# Side-chain edits in a minibinder against a Nocardioides acyl-CoA thioesterase

The surface covered by the binder on this acyl-CoA thioesterase, from an unclassified Nocardioides, had two main parts: an accessible β-strand bearing acidic side chains, and a neighbouring tyrosine-containing loop that led into a helix. The 72-residue minibinder paired its first strand with the target strand and laid its two helices against the loop.

Target sequence: MSDTAPLHQLEFRLSYADTDPAGILYYAAWFPWMERLQSEWFWMNGLRQDQLAAEHGFWSVTCHTECDYLVPVGLFDHIRAELRVGRVGRRSFDMLHHLVRTEDQRLVGRGLIRVVTVTPSGESTPIPDLLRRHLDAWVQGHPLPADVSP

Starting binder sequence: QSFFSSSSKGLLAKAILEDGEDLTLKIVLDDNHVKVEITRNGKKRTKERPVKGTADEVLKAIDDLVKELLSQ

Backbone model:
């Protein structure tokens, strides 16, 4: 368990949109929540994902996703989704998602999303400095402040 | 209860009710493959297949693999 606060977090209660008819989490429900969490973090740091190429000369693309479903959860369970940094490479990095049931603080799911930075033409490129600074700072335990509120 | 069905969703719900915390699931998505791993009572079973195209095709592949793993 890391002592560093997550880059960002969201809290939500599972609803009928997230569950199957038996009231059990539909396994694909974690993917939209993980995407929202990442998008909000980029937004908070001035890295508007629909403007990256025009403003900063790169795109971020997902090349690999893993999702572990560790504990069954169901309708109306309350979840805290936490975003953290994993491996930071030269041209790619891993974003780690911890999904915690707040009622008992149990880790119920875990995600890994590998992001590659690419030029507008699609070639991989070293992680741009403005993005790398945030990733490295978090890994070193000294996260940079966000530019705006979510 | 009649909520259990042969669909992937119904089979998963039935397995969870029967096994509870002894069942875990892992989904891995790469550019051209979907892999699903189910650990049930300590035994790991895995299936994967190539997938092309849209998010709907990826979700369908996940559903199919989950159904295959749970119906055995």
């Amino acid at each position: 368990m890391s002592d560093t606060a997550p880059l960002h977090q969201l809290e939500f209660r599972l609803s009928y949109a997230d569950t199957d008819p038996a009231g059990i989490l539909y396994y694909a429900a974690w993917f939209p929540w993980m995407e929202r969490l990442q998008s909000e973090w980029f937004w908070m740091n001035g890295l508007r994902q629909d403007q990256l190429a025009a403003e900063h000369g790169f795109w971020s693309v997902t090349c690999h996703t893993e999702c572990d479903y560790l504990v069954p959860v169901g309708l109306f369970d309350h979840i805290r989704a936490e975003l953290r940094v994993g491996r930071v490479g030269r041209r790619s990095f891993d974003m780690l998602h911890h999904l915690v049931r707040t009622e008992d603080q149990r880790l119920v799911g875990r995600g890994l999303i590998r992001v590659v930075t690419v030029t507008p033409s699609g070639e991989s490129t070293p992680i741009p400095d403005l993005l790398r600074r945030h990733l490295d700072a978090w890994v070193q335990g000294h996260p940079l402040p966000a530019d705006v509120s979510p | 209860q009649s909520f259990f069905s042969s669909s992937s969703k119904g089979l998963l719900a039935k397995a969870i009710l029967e096994d509870g915390e002894d069942l875990t699931l892992k989904i891995v998505l790469d550019d051209n493959h979907v892999k699903v791993e189910i650990t049930r009572n300590g035994k790991k079973r895995t299936k994967e297949r190539p997938v092309k195209g849209t998010a709907d095709e990826v979700l369908k592949a996940i559903d199919d693999l989950v159904k295959e793993l749970l119906s055995q």

All structures and binding effects described here were computed, and none was measured. Each mutant was made from, and compared with, the best design so far, called the parent.

## 1. L17R

The first mutant carried L17R, which enhanced predicted binding. The leucine, in the binder's first helix, had made no lasting contact with the target. Arginine lay against target A22 and hydrogen-bonded to its backbone, suggesting that a longer, polar side chain could reach the loop. Binder S8 also gained a hydrogen bond to target Y27, and binder L59 met target A28. The edit was kept.

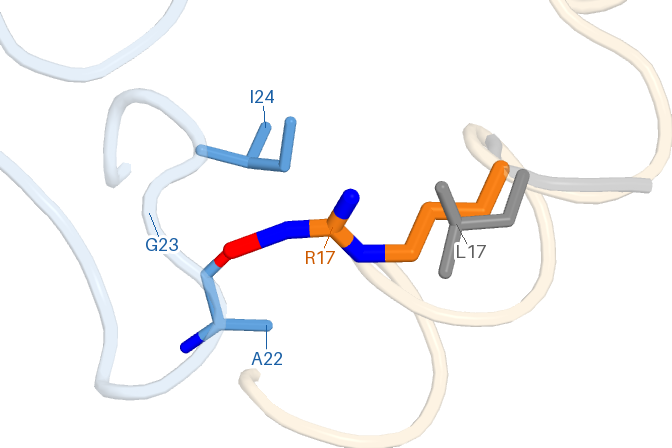
L17R beside target A22, G23 and I24, with the old side chain gray, the new one orange and target residues blue. Each close-up shows one of several predicted models, with close polar atoms joined by dashes; the discussion ignores those that don't recur across predictions.

## 2. L12M and L59I

Relative to the parent, L12M with L59I made the modelled interaction weaker. In the first helix, methionine lost the leucine's packing against target Y27, while in the second, isoleucine only grazed target Y26 and A28. Both leucines may have fitted better, but their effects could not be separated. Neither edit was retained.

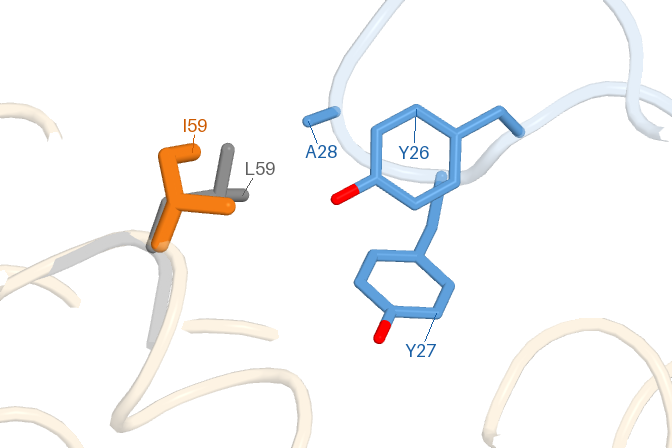
L59I beside target Y26, Y27 and A28.

## 3. K26I

After K26I, the binder was predicted to bind far more loosely. The lysine, on the binder's first strand, had lain across target E66 and D68 and formed a salt bridge with E66. The mutant could not be placed reliably, plausibly because isoleucine offered this acidic patch no complementary charge.

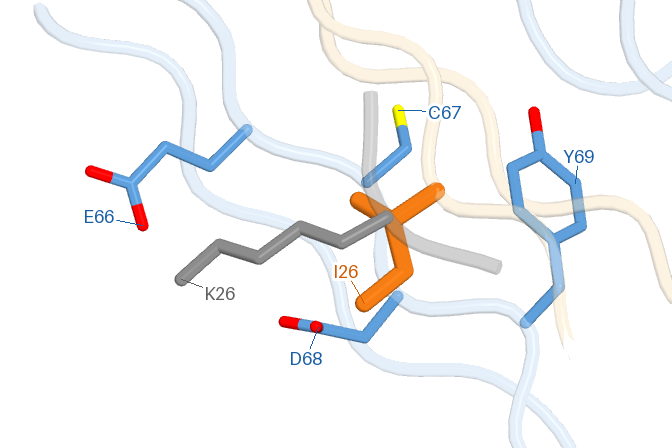
K26I laid onto the parent's pose, near target E66 and D68.

## 4. A13V

A13V was assessed as a much worse binder in the prediction. The alanine, in the first helix, had rested against target I24, and no dependable arrangement emerged with valine. The space against the loop was probably too tight for a branched side chain.

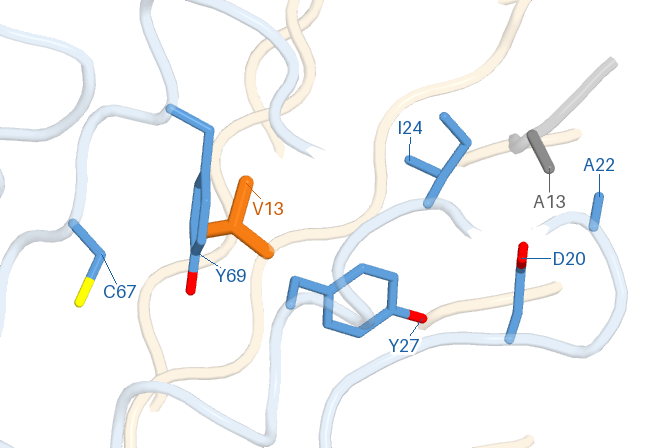
A13V laid onto the parent's pose, near target D20, A22 and I24.

## 5. S8F

For S8F, the computed verdict was a severely impaired binder. Phenylalanine in the first helix packed against target Y27 but could not replace the serine's hydrogen bond to it. The binder's second helix also lost contacts with target Y26, A28 and F31, so the bulky ring may have disturbed the fit beyond its own position.

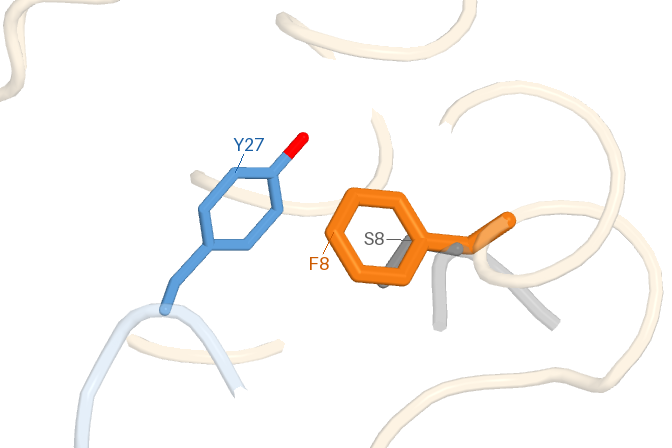
S8F beside target Y27.

## 6. L29M

When L29M was examined, predicted binding was essentially unaffected. Methionine preserved this strand position's backbone hydrogen bond and packing with target T65. It also reached target F31, but binder I62 lost its contact with that ring, and the changes may have cancelled. The parent kept its leucine.

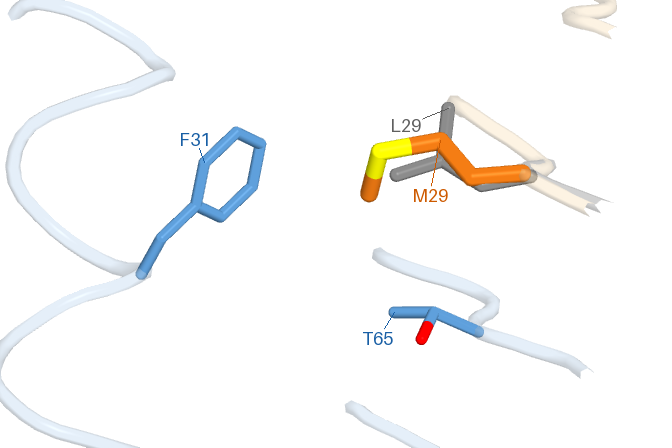
L29M beside target F31 and T65.

## 7. K26R and I27N

Compared with the parent, K26R with I27N made the predicted interaction far weaker. Binder K26 had engaged target E66 and D68, while binder I27 had packed against target Y27 and Y69 and paired its backbone with target C67. The mutant had no trustworthy placement. Because arginine preserved the charge, putting polar asparagine against the aromatic rings seemed the likelier cause, although neither edit was tested alone.

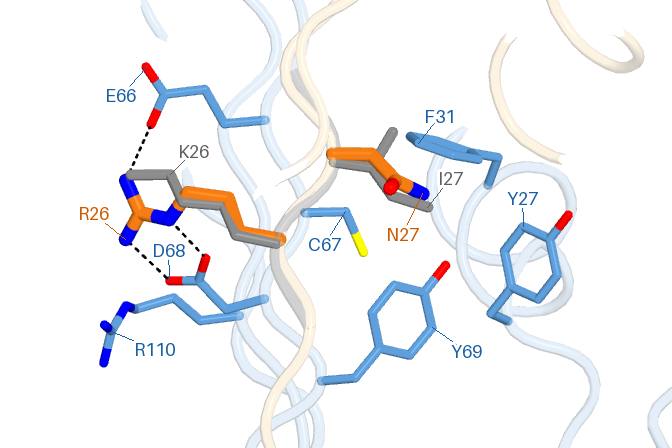
K26R and I27N with target Y27, E66, D68 and Y69.

## 8. D63Y

With D63Y, the binder was expected to hold far less tightly. The aspartate, in the second helix, had hydrogen-bonded to target Y26 and Y27, whereas the new tyrosine scarcely reached Y27. The binder shifted and lost packing against target Y27, F31 and T65, suggesting that the ring did not fit the original arrangement.

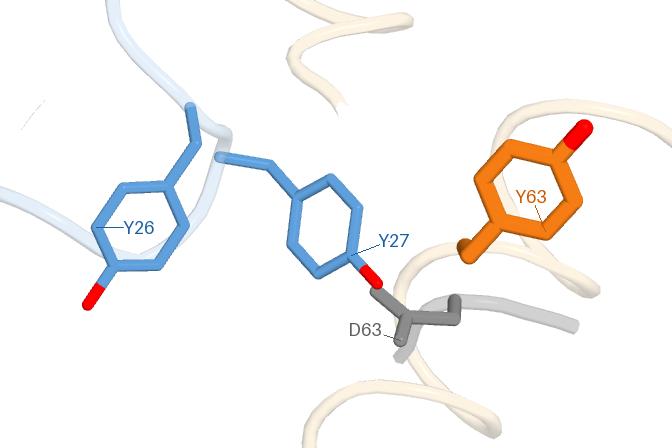
D63Y beside target Y26 and Y27.

## 9. I27G and L59A

The pair I27G and L59A yielded a much poorer predicted binder. These edits removed the strand side chain that met target Y27 and Y69 and shortened the helical one that met target A28. No reliable complex was obtained. Lost hydrophobic packing was a plausible cause, as was glycine's flexibility within the paired strand, but neither edit could be singled out.

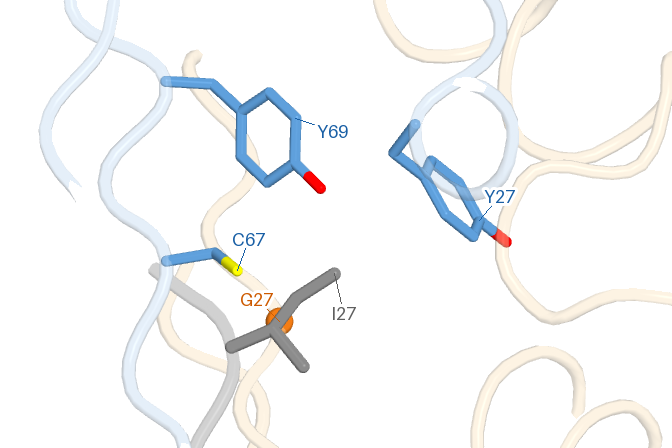
I27G laid onto the parent's pose, near target Y27, C67 and Y69.

## 10. K9E

The K9E mutant was judged impaired in predicted binding. Like the lysine, this first-helix glutamate lay against target D20 and Y26, but it brought a negative charge close to D20, probably causing repulsion. The second helix lost contacts with target Y26, A28 and F31. New contacts from binder I27 to target F31 and binder D63 to target Y27 apparently did not compensate.

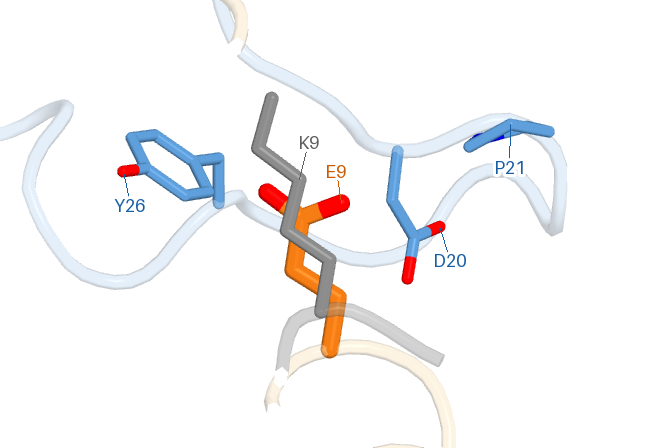
K9E beside target D20, P21 and Y26.

## 11. D63L

Here D63L was examined, and it greatly diminished predicted binding. Leucine is much closer to aspartate in size than tyrosine is, but its side chain could not hydrogen-bond to target Y26 and Y27, and the binder found no convincing position. Together with D63Y, this suggested that polarity mattered at this site in the parent.

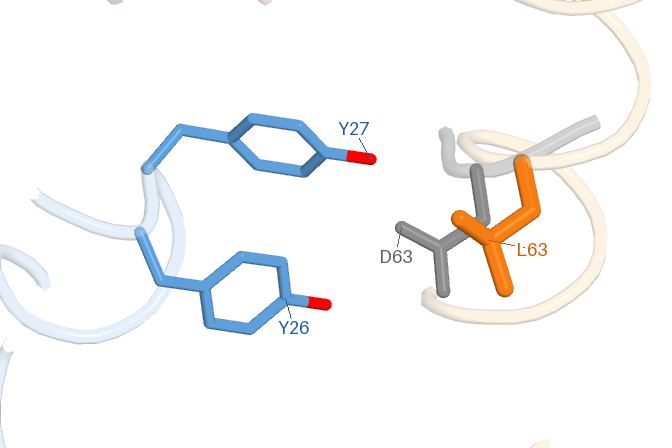
D63L laid onto the parent's pose, near target Y26 and Y27.

## 12. K9Q and A13S

Relative to the parent, K9Q with A13S strengthened the modelled interaction. Glutamine kept the packing against target D20 and Y26 and added hydrogen bonds to D20 and the backbone of target L25 and Y27. Serine, still small, stayed against target I24 and also bonded to D20. Binder F4 gained contact with target Y26, while binder L59 left target A28 and binder D63 lost its hydrogen bonds to the tyrosines.

The new polar network on the first helix apparently outweighed these losses, though credit could not be divided between the edits. Both were carried forward.

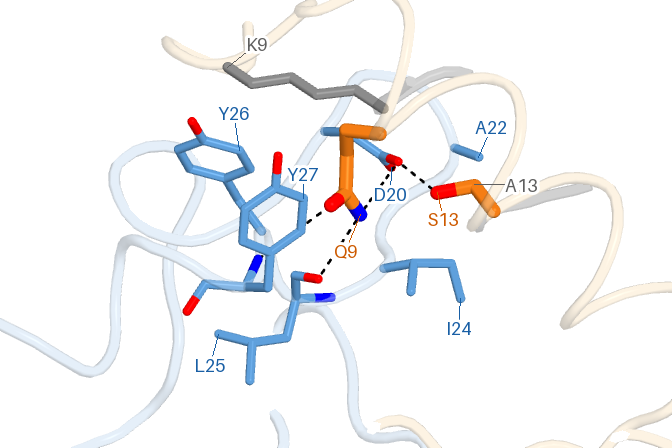
K9Q and A13S beside target D20, I24, L25, Y26 and Y27.

## 13. L25M

After L25M, the binder was predicted to bind more tightly. Like leucine, methionine at this strand position packed against target Y27 and Y69 and shared a backbone hydrogen bond with Y69. The only added contact was between binder R17 and target I24, so the contacts did little to explain the gain. The flexible side chain may simply have fitted the rings better. This mutant became the parent.

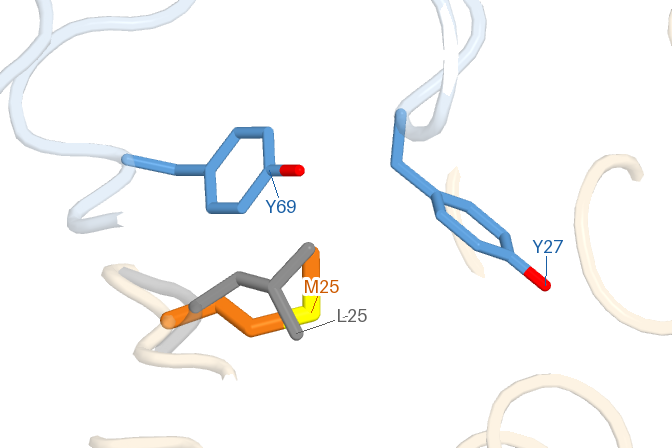
L25M beside target Y27 and Y69.

## 14. M25L and V66I

M25L with V66I was computed to be a roughly neutral change. The restored leucine held target Y69 but not Y27, while isoleucine in the second helix reached Y27, where valine had made no steady contact. Binder F4 lost target A28, and binder S8 its bond to target Y27. V66I may have offset the reversion, but it was not tested alone, and the parent was retained.

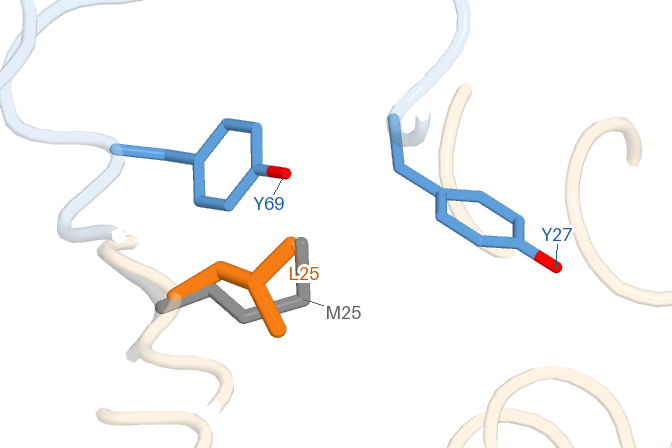
M25L beside target Y27 and Y69.

## 15. D30E

For D30E, the predicted verdict was an impaired binder. The longer strand side chain kept the hydrogen bond to target H64 and added packing against it, and binder I27 gained target F31. These contacts did not explain the decline, although the loss of binder S8's hydrogen bond to target Y27 may have contributed.

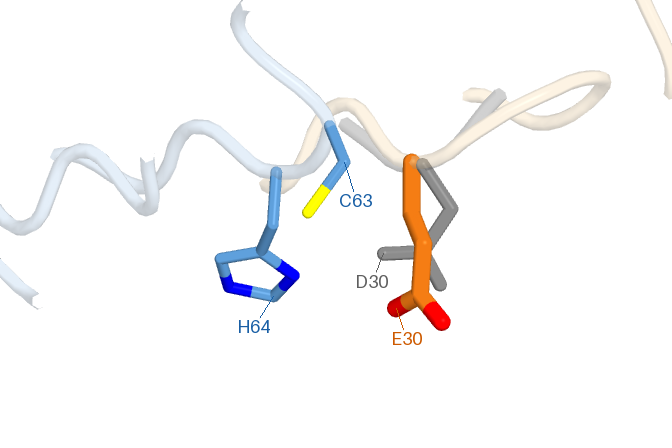
D30E beside target C63 and H64.

## 16. I16W

On examination, I16W left predicted binding about the same. Tryptophan in the first helix retained the contacts with target I24 and P72 and extended to target Y69. Binder S8 lost its bond to target Y27 and binder R17 its packing against target I24, perhaps offsetting the added surface. The edit was not kept.

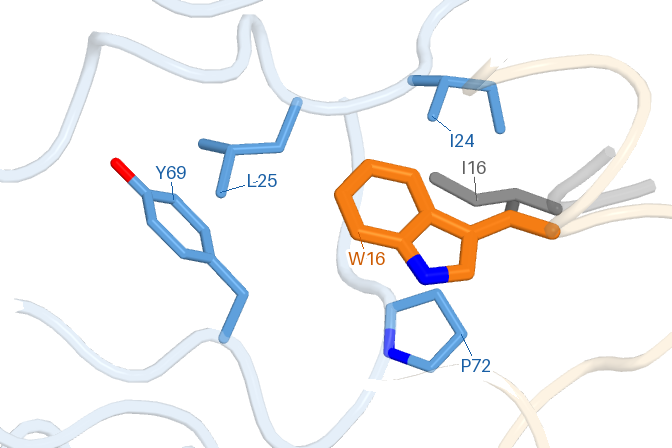
I16W beside target I24, Y69 and P72.

## The best design and the target's preferences

The best design was mutant 13, which combined K9Q, A13S, L17R and L25M. It was predicted to bind far better than the starting design, and its interface was modelled with confidence.

Final binder sequence: QSFFSSSSQGLLSKAIREDGEDLTMKIVLDDNHVKVEITRNGKKRTKERPVKGTADEVLKAIDDLVKELLSQ

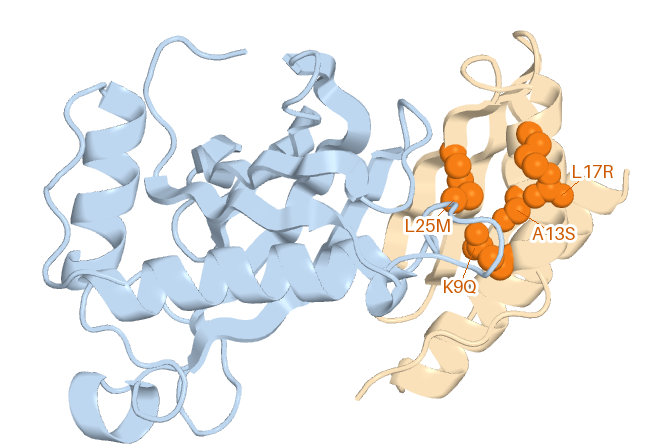
The whole final complex, with the target pale blue, the binder pale orange and side chains differing from the start as orange spheres.

Along the target strand, the predictions favored backbone pairing of binder positions 25, 27 and 29 with target Y69, C67 and T65. Hydrophobic side chains suited these positions: methionine at 25, isoleucine at 27, and leucine or methionine at 29. Lysine was favored at binder position 26, facing target E66 and D68, and aspartate over glutamate at 30, facing target H64.

Against the target loop, they favored hydrogen-bonding residues on the binder's first helix: serine at 8, glutamine at 9 together with serine at 13, and arginine at 17. Binder L12 and an isoleucine or tryptophan at 16 supplied hydrophobic packing. The predictions argued against a large ring at binder position 8, a negative charge at 9, branching at 13 and loss of the charge at 26. They also disfavored leucine or tyrosine in place of binder D63, at least while it bonded to the target tyrosines, and paired edits that removed the hydrophobic side chain at binder position 27.